# Reshaping an antibody interface against ribosomal protein bS16

The target is Spiroplasma bS16, a protein of the small ribosomal subunit. The site spans several strands, neighbouring loops and a helix.

Target sequence: MVKLRLKRAGKKRAAFYRIVASDARVKRDGEYIELVGTYNPINGEVQLKKDIALKWLQQGAQPTDTVRNLLSKEGVLTDLHNVKLENKKNAPKKDKPAKKAAPKKAVAPKKAAPKKEAEVKEEAAAE

Starting antibody Fv: VH: QVQLVQSGAEVKKPGASVKVSCKASGYTDTYRETHWVRQAPGQGLEWMGYITTYHGSAKYNEKFKGKATMTSDTSASTAYMELSSLRSDDTAVYYCARTDGSYLNFYYWGQGTTVTVSS VL: DIVMTQSPSTLSASVGDRVTITCKASQSIYGEEAWYQQKPGKAPKLLISDDYDRFSGVPSRFSGSGSGTEFTLTISSLQPDDFATYFCQQNNLDSSTFGQGTKLEIK

Predicted complex (target, then binder):
Amino acid sequence: MVKLRLKRAGKKRAAFYRIVASDARVKRDGEYIELVGTYNPINGEVQLKKDIALKWLQQGAQPTDTVRNLLSKEGVLTDLHNVKLENKKNAPKKDKPAKKAAPKKAVAPKKAAPKKEAEVKEEAAAE
Amino acid sequence: QVQLVQSGAEVKKPGASVKVSCKASGYTDTYRETHWVRQAPGQGLEWMGYITTYHGSAKYNEKFKGKATMTSDTSASTAYMELSSLRSDDTAVYYCARTDGSYLNFYYWGQGTTVTVSS
Amino acid sequence: DIVMTQSPSTLSASVGDRVTITCKASQSIYGEEAWYQQKPGKAPKLLISDDYDRFSGVPSRFSGSGSGTEFTLTISSLQPDDFATYFCQQNNLDSSTFGQGTKLEIK
């Protein structure tokens, strides 16, 4: 299970956090999978790689309560909701029963596209 | 320990393209971003953008949009940067770089790839 | 974009001198600021981040300081190996900017 959580960084007295995707089994100070953002609790400033955050959330990553609040304030949870609505609107429909009709504004294979909402590839994932 | 090994020097004519590779060893680093940095002769360092290794998402410095295309091959632990429609002012050393997992800054650097564009 | 302005662009100094290189950001830095050393024909080497930890193999004579818009790299007692070009960098999560560089030359 992947979590979106804060990882402490910066000077001892000047708390500064990275927002990271990490395996739930990894210690807080351990290696993280991917950087998602930064948070300065002293002045409240947040920066997010919003597209990366959104991709992790779509894949079922679980934010901690603090990270969830930060994602909400930055509009990422709204963006997630809108993506889910758009995916539902454009999902493939079967003719009743069992036909793939012509697309109706589908982004994913509806009735005819070669794939069923699964990404054909992970945007050429780097590794 | 992570090592970044880049492809060799290239000499190209104006209008051609070139694809520079950056192979990472040290398997625990498969999920980090790969950044690209340009240095023209006698000049400073210019950040060009990055590609994420896990999702393959690229972010470009606006100056290089349309010039550079960043891709990756996770099975080969290799990142690529392709430069299109080369001009003489694309002559530079191109570096790949990666962060240490604890910091945002570029701890690991490739040796650089010299691209020379001349008629 | 954040512009990082280094000064001076060239610095002449003698072994044993204390030298300071300054980097000024066009707006407050959010993220990390760093200093790199580069010798001719070599890749840059990370020296210090604004977390003030020196990276492996960086001598204790190198120190960094600053916050907000102004950052400094200090070499407390210059050694022959320190003659190089130095770059500051801001690393704002989705972008990064380097200063123009400071060439440190032997006097």
């Amino acid at each position: 299970m992947v979590k979106l959580r804060l990882k402490r960084a910066g000077k001892k007295r000047a708390a500064f956090y990275r927002i990271v995707a990490s395996d739930a089994r990894v210690k807080r100070d351990g290696e993280y999978i991917e950087l998602v953002g930064t948070y300065n609790p002293i002045n409240g400033e947040v920066q997010l790689k919003k597209d990366i955050a959104l991709k992790w959330l779509q894949q079922g990553a679980q934010p901690t309560d603090t990270v969830r609040n930060l994602l909400s304030k930055e509009g990422v949870l709204t963006d997630l909701h809108n993506v889910k609505l758009e995916n539902k609107k454009n999902a493939p429909k079967k003719d009743k029963p069992a036909k793939k009709a012509a697309p109706k504004k589908a982004v994913a294979p509806k009735k005819a596209a070669p794939k069923k909402e699964a990404e054909v590839k992970e945007e050429a994932a780097a590794e | 320990q992570v090592q970044l090994v880049q492809s060799g020097a290239e000499v190209k004519k104006p209008g051609a393209s070139v694809k520079v590779s950056c192979k990472a060893s040290g398997y625990t680093d498969t999920y980090r971003e790969t950044h690209w940095v340009r240095q023209a002769p006698g000049q400073g360092l210019e950040w060009m953008g990055y590609i994420t290794t896990y999702h393959g998402s690229a972010k470009y410095n606006e100056k290089f949009k349309g010039k550079a295309t960043m891709t990756s091959d996770t099975s080969a632990s290799t990142a690529y940067m392709e430069l299109s429609s080369l001009r003489s002012d694309d002559t530079a050393v191109y570096y790949c770089a990666r962060t240490d997992g604890s910091y945002l800054n570029f701890y690991y650097w490739g040796q650089g790839t010299t691209v020379t564009v001349s008629s | 974009d954040i512009v990082m302005t280094q000064s001076p662009s060239t610095l002449s100094a003698s072994v044993g001198d204390r030298v300071t290189i300054t980097c000024k950001a066009s707006q407050s830095i959010y993220g990390e600021e760093a200093w790199y050393q580069q010798k001719p024909g070599k890749a840059p080497k990370l020296l210090i981040s604004d977390d003030y930890d020196r990276f492996s193999g960086v001598p204790s004579r190198f120190s960094g300081s600053g916050s907000g818009t102004e950052f400094t790299l200090t070499i407390s007692s210059l050694q022959p190996d320190d003659f190089a070009t130095y770059f500051c960098q801001q690393n704002n999560l989705d972008s990064s900017t380097f200063g123009q560089g400071t060439k440190l030359e032997i006097k």

Nothing here is measured in a lab: the structures are predicted, and each outcome is a model's judgement of the interface. The prefixes H: and L: mark the antibody's heavy and light chains, and unprefixed residues are the target's. Numbering is sequential along each chain. Each trial mutates the parent, the best design so far.

## 1. H:L104V/L:N92M

This pair ranks about level with the parent. In CDR-H3, valine keeps leucine's contact with Leu35 and adds Arg18, while methionine in CDR-L3 gives up a hydrogen bond to Gln47. Arg18 also switches its salt bridge from L:Glu32 to L:Asp51. Gains and losses may cancel, and the parent stays.

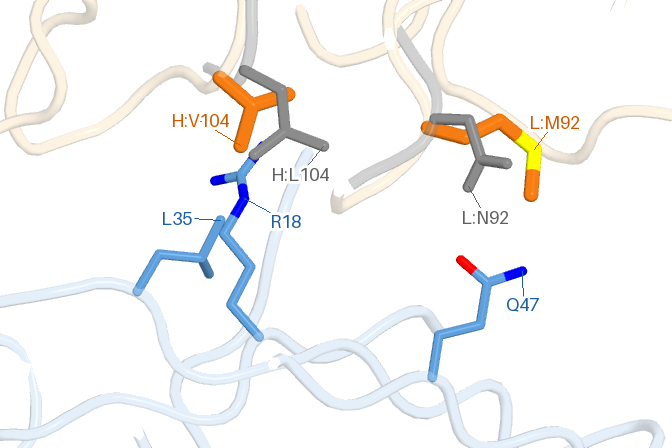
H:L104V/L:N92M near Arg18, Leu35 and Gln47, with old side chains gray, new ones orange and target residues blue. Only one of the repeated predictions is pictured each time, with dashes for its possible hydrogen bonds; some don't hold up in repeat predictions, and the text doesn't count them.

## 2. L:I29K

By the model, this mutant is more likely to bind, and it becomes the parent. The CDR-L1 isoleucine has no stable target contact, and lysine only grazes Gln47. The benefit may be indirect: the antibody shifts, forming a salt bridge from L:Glu33 to Arg13 and a hydrogen bond from L:Asp51 to the Lys12 backbone.

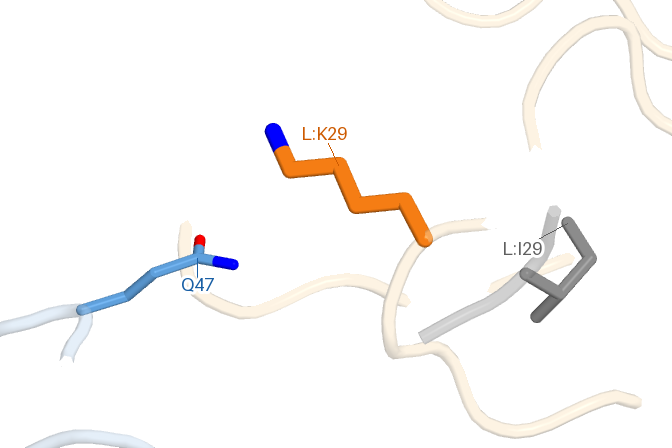
L:I29K beside Gln47.

## 3. H:T52S/L:D94T

The double mutant ranks worse and is dropped. Serine in CDR-H2 turns a faint contact with Glu34 into a hydrogen bond, while L:Thr94, like the aspartate, only brushes Lys49. Elsewhere, Arg13 loses its bonds to L:Gly31, L:Glu33 and L:Asp50, which plausibly outweighs the local gain.

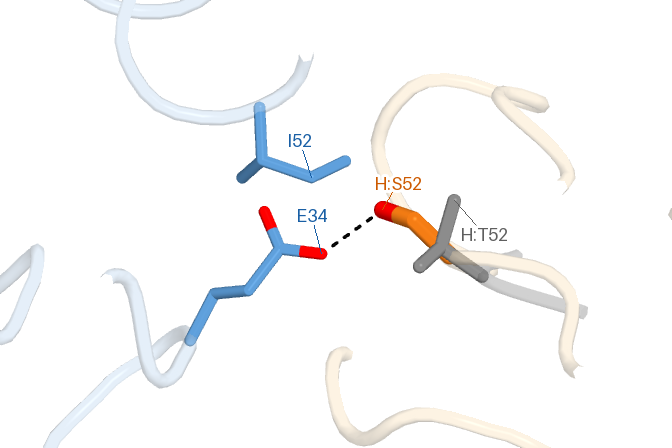
H:T52S with Glu34 and Ile52.

## 4. H:H55F/L:N92R

Together these rank better, and both carry forward. In CDR-H2, phenylalanine gives up histidine's hydrogen bonds to Glu34 and Gln59 but lies against Lys55, Trp56 and Gln59. That helix face may suit a nonpolar ring. Neither L:Asn92 nor L:Arg92 holds a steady contact here, though the two mutations are not tested apart.

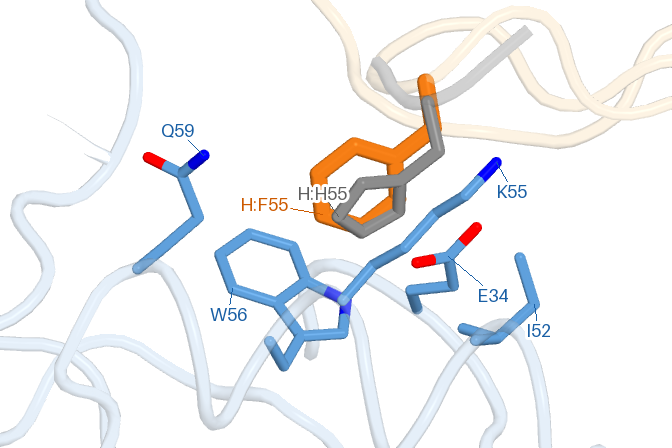
H:H55F among Glu34, Lys55, Trp56 and Gln59.

## 5. L:L93I

Isoleucine improves the ranking and joins the parent. The CDR-L3 leucine already rests on Leu35, Gly37, Gln47, Leu48 and Lys49. Its isomer keeps them all and adds Val36, suggesting that branching nearer the backbone fits these strands better. L:Tyr30 also gains contact with Arg13 and a backbone hydrogen bond to Gln47.

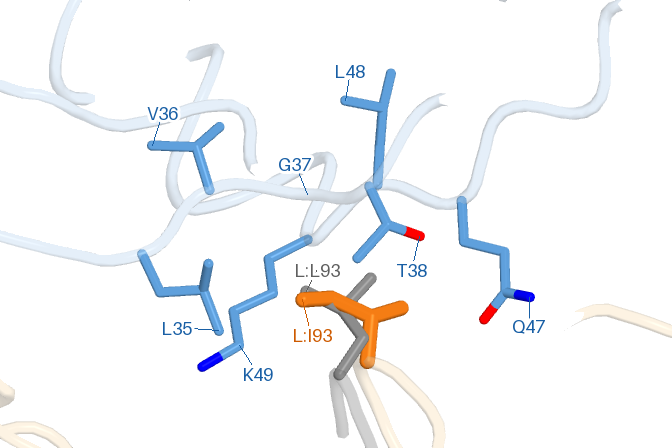
L:L93I against Leu35 to Thr38 and Gln47 to Lys49.

## 6. H:T30R

The ranking hardly moves, so the parent stands. Threonine in CDR-H1 has no lasting target contact, whereas arginine reaches Glu31. Despite their opposite charges, the two pack together without a salt bridge, which may be too little to matter.

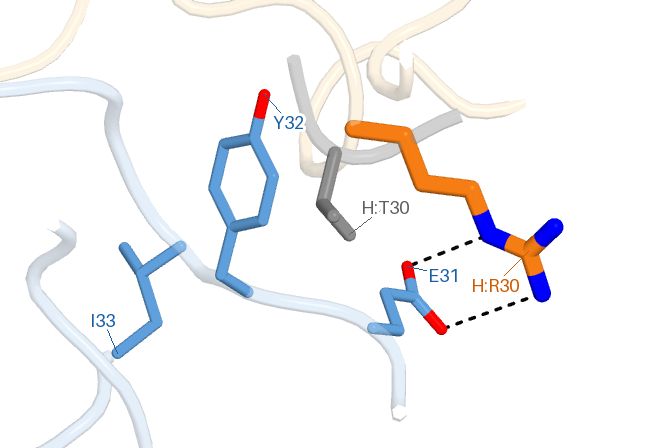
H:T30R near Glu31, Tyr32 and Ile33.

## 7. L:G31N

The model finds this mutant about as likely to bind, and it is not kept. Asparagine in CDR-L1 loses glycine's backbone hydrogen bond to Arg13, and neighbouring L:Tyr30 sheds contacts. A new salt bridge between L:Asp53 and Lys12 may compensate.

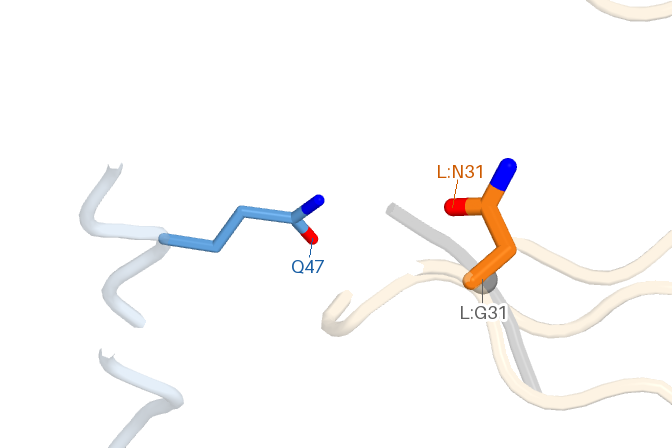
L:G31N shown with Gln47.

## 8. H:D100K/H:S102T

This CDR-H3 pair ranks better and becomes the parent. Threonine retains serine's backbone hydrogen bond to Arg18 and, with its extra methyl group, also packs against Lys7 and Arg18. Neither H:Asp100 nor H:Lys100 steadily touches the target, but the charge reversal could act indirectly, so the credit cannot be assigned. H:Arg32 also gains a hydrogen bond to Tyr32.

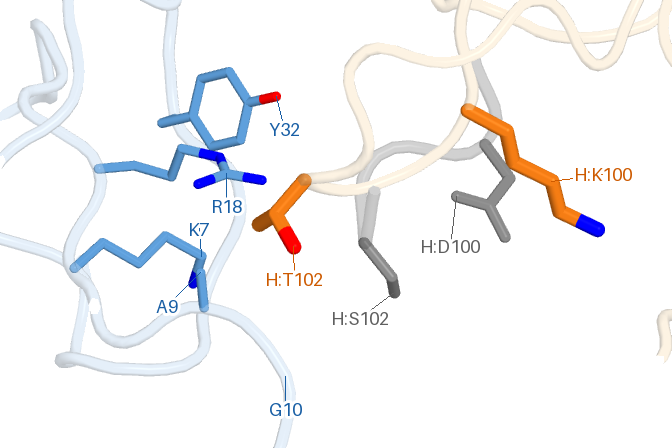
H:D100K/H:S102T with Lys7, Arg18 and Tyr32.

## 9. H:E33H/L:Y30T

By the model, this design is far less likely to bind, and it is discarded. Histidine in CDR-H1 replaces the salt bridge to Lys49 with a hydrogen bond and packing. Threonine in CDR-L1 keeps contact with Phe16 and bonds to Asn40 and Glu45, but loses tyrosine's packing on Thr38 and hydrogen bond to Arg18. Either the lost charge pair or the shorter reach could be responsible.

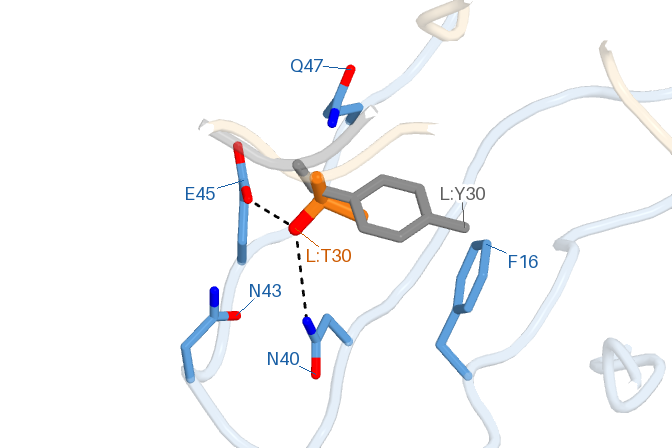
L:Y30T among Phe16, Asn40, Glu45 and Gln47.

## 10. H:T102K/L:Y30I

The ranking falls steeply, leaving the parent in place. Lysine keeps the backbone bond to Arg18 but loses threonine's packing on Lys7 and Arg18, whose positive charges may repel it. Isoleucine touches Phe16, Asn40 and Glu45 but lacks tyrosine's links to Thr38 and Arg18. H:Gly101 also loses its backbone bond to Tyr32. Both mutations remain suspects.

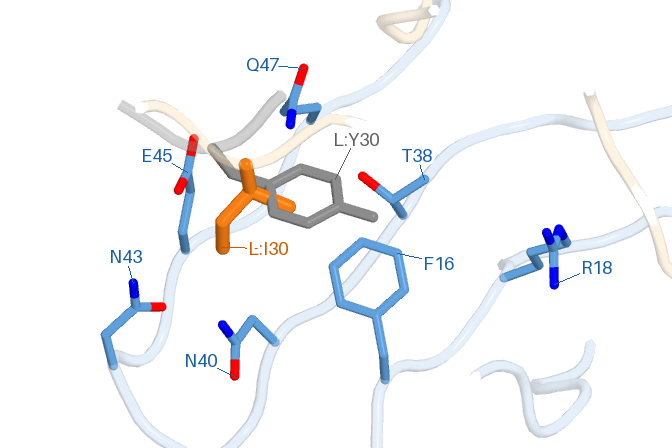
L:Y30I with Phe16, Arg18, Thr38, Asn40 and Glu45.

## 11. L:R92T

Threonine makes little difference to the ranking, and arginine stays. Packing on Gln47 fades to a light touch, while L:Ile93 picks up Thr38. Arginine thus seems dispensable, hinting that H:Phe55 matters more in trial 4.

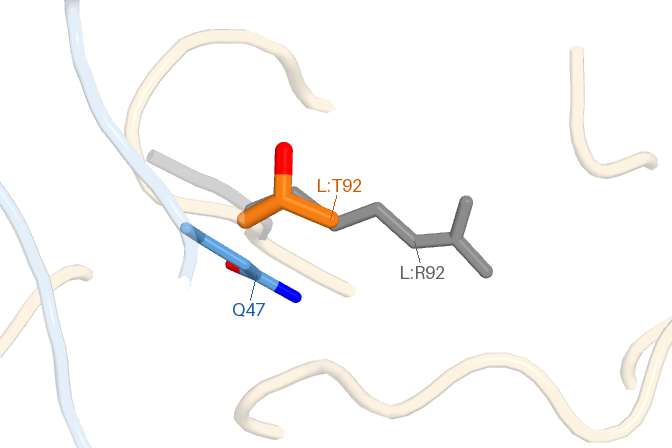
L:R92T next to Gln47.

## 12. H:Y31F/H:Y50H

This combination ranks worse and is set aside. Without its hydroxyl, the CDR-H1 ring moves from Ile33 to Tyr32 and Leu35. The smaller histidine in CDR-H2 nearly loses Lys49, and H:Arg32 loses its bond to Tyr32. New polar contacts with Asp51 apparently fail to make up for this.

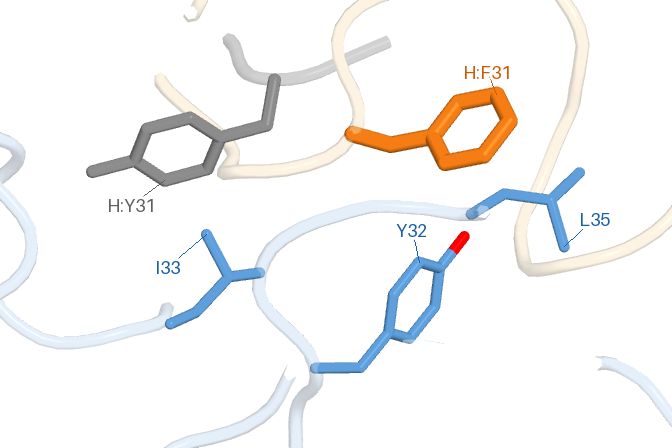
H:Y31F beside Tyr32, Ile33 and Leu35.

## 13. L:K29E/L:Y30L

The result is roughly a tie, so the parent is retained. Glutamate loses only lysine's glancing contact with Glu45. Leucine gives up tyrosine's contacts with Phe16, Thr38 and Arg18, but packs against Glu45 and Gln47 and keeps the backbone bond to Gln47. Tyrosine is therefore replaceable in this setting. The drops in trials 9 and 10 may instead reflect the heavy-chain mutations, or a poor fit of β-branched threonine and isoleucine here.

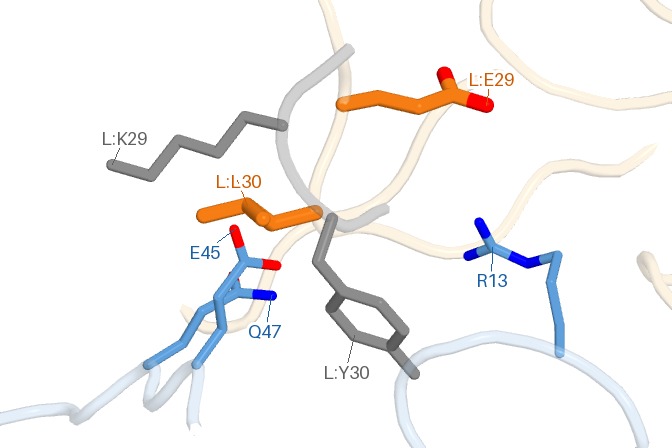
L:K29E/L:Y30L near Arg13, Glu45 and Gln47.

## 14. L:D53Y

Binding is predicted to be about as likely as before, and the mutation is left out. Aspartate in CDR-L2 forms a salt bridge with Lys12, whereas tyrosine finds no stable partner. That bridge seems to contribute little by itself.

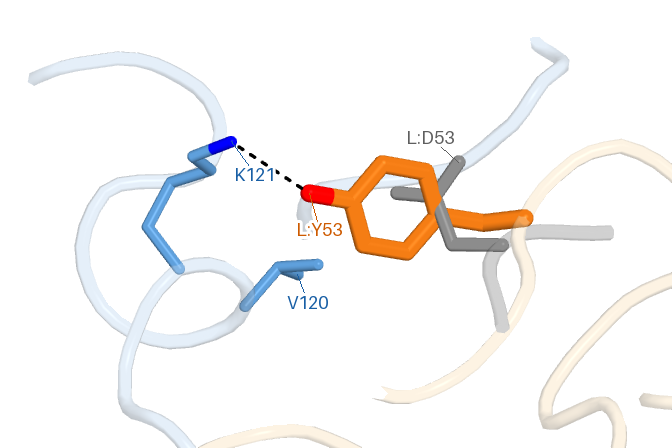
L:D53Y shown with Val120 and Lys121.

## 15. H:Y54E

Glutamate ranks worse, so tyrosine remains. The CDR-H2 ring leans on Trp56, and glutamate makes no steady contact in its place. Losing this aromatic packing probably costs more than is regained when H:Ser57 bonds to Lys55 and H:Leu104 meets Leu35.

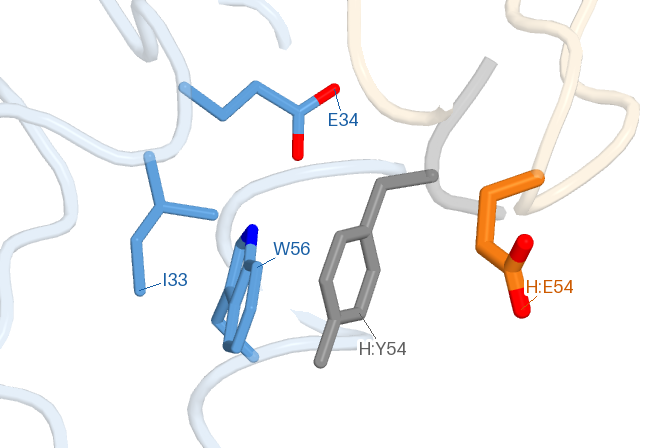
H:Y54E with Ile33, Glu34 and Trp56.

## The resulting design

The best design comes from trial 8 and ranks far better than the start. It carries H:H55F/H:D100K/H:S102T and L:I29K/L:N92R/L:L93I.

Final sequence: VH: QVQLVQSGAEVKKPGASVKVSCKASGYTDTYRETHWVRQAPGQGLEWMGYITTYFGSAKYNEKFKGKATMTSDTSASTAYMELSSLRSDDTAVYYCARTKGTYLNFYYWGQGTTVTVSS VL: DIVMTQSPSTLSASVGDRVTITCKASQSKYGEEAWYQQKPGKAPKLLISDDYDRFSGVPSRFSGSGSGTEFTLTISSLQPDDFATYFCQQNRIDSSTFGQGTKLEIK

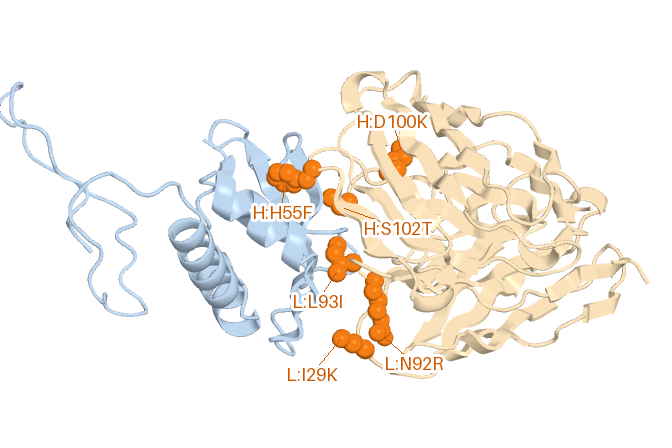
The final complex, with the target pale blue, the antibody pale orange and mutated side chains as orange spheres.

## What this target wants

The predictions favor close packing on both the helix and the strands. On the helix, that means aromatic rings at H:Tyr54 and probably H:Phe55, against Trp56. On the strands, it means a branched hydrophobic residue at L:Ile93 and probably a compact, uncharged one at H:Thr102, beside Lys7 and Arg18.

Around these patches, the favored design meets basic residues with acidic ones: H:Glu33 pairs with Lys49, L:Glu32 with Arg18 and L:Asp50 with Arg13. H:Tyr31 and H:Tyr50 add packing on Ile33 and Lys49, respectively. In CDR-L1, L:Lys29 is preferred to isoleucine and L:Tyr30 makes broad contacts, although glutamate and leucine together serve about as well.

The predictions argue against replacing H:Tyr54 with an acid. Less certainly, because the mutations come in pairs, they also disfavor removing the charge of H:Glu33, shrinking H:Tyr50, putting lysine in place of H:Thr102, swapping L:Tyr30 for a β-branched residue, or shifting the light chain away from Arg13.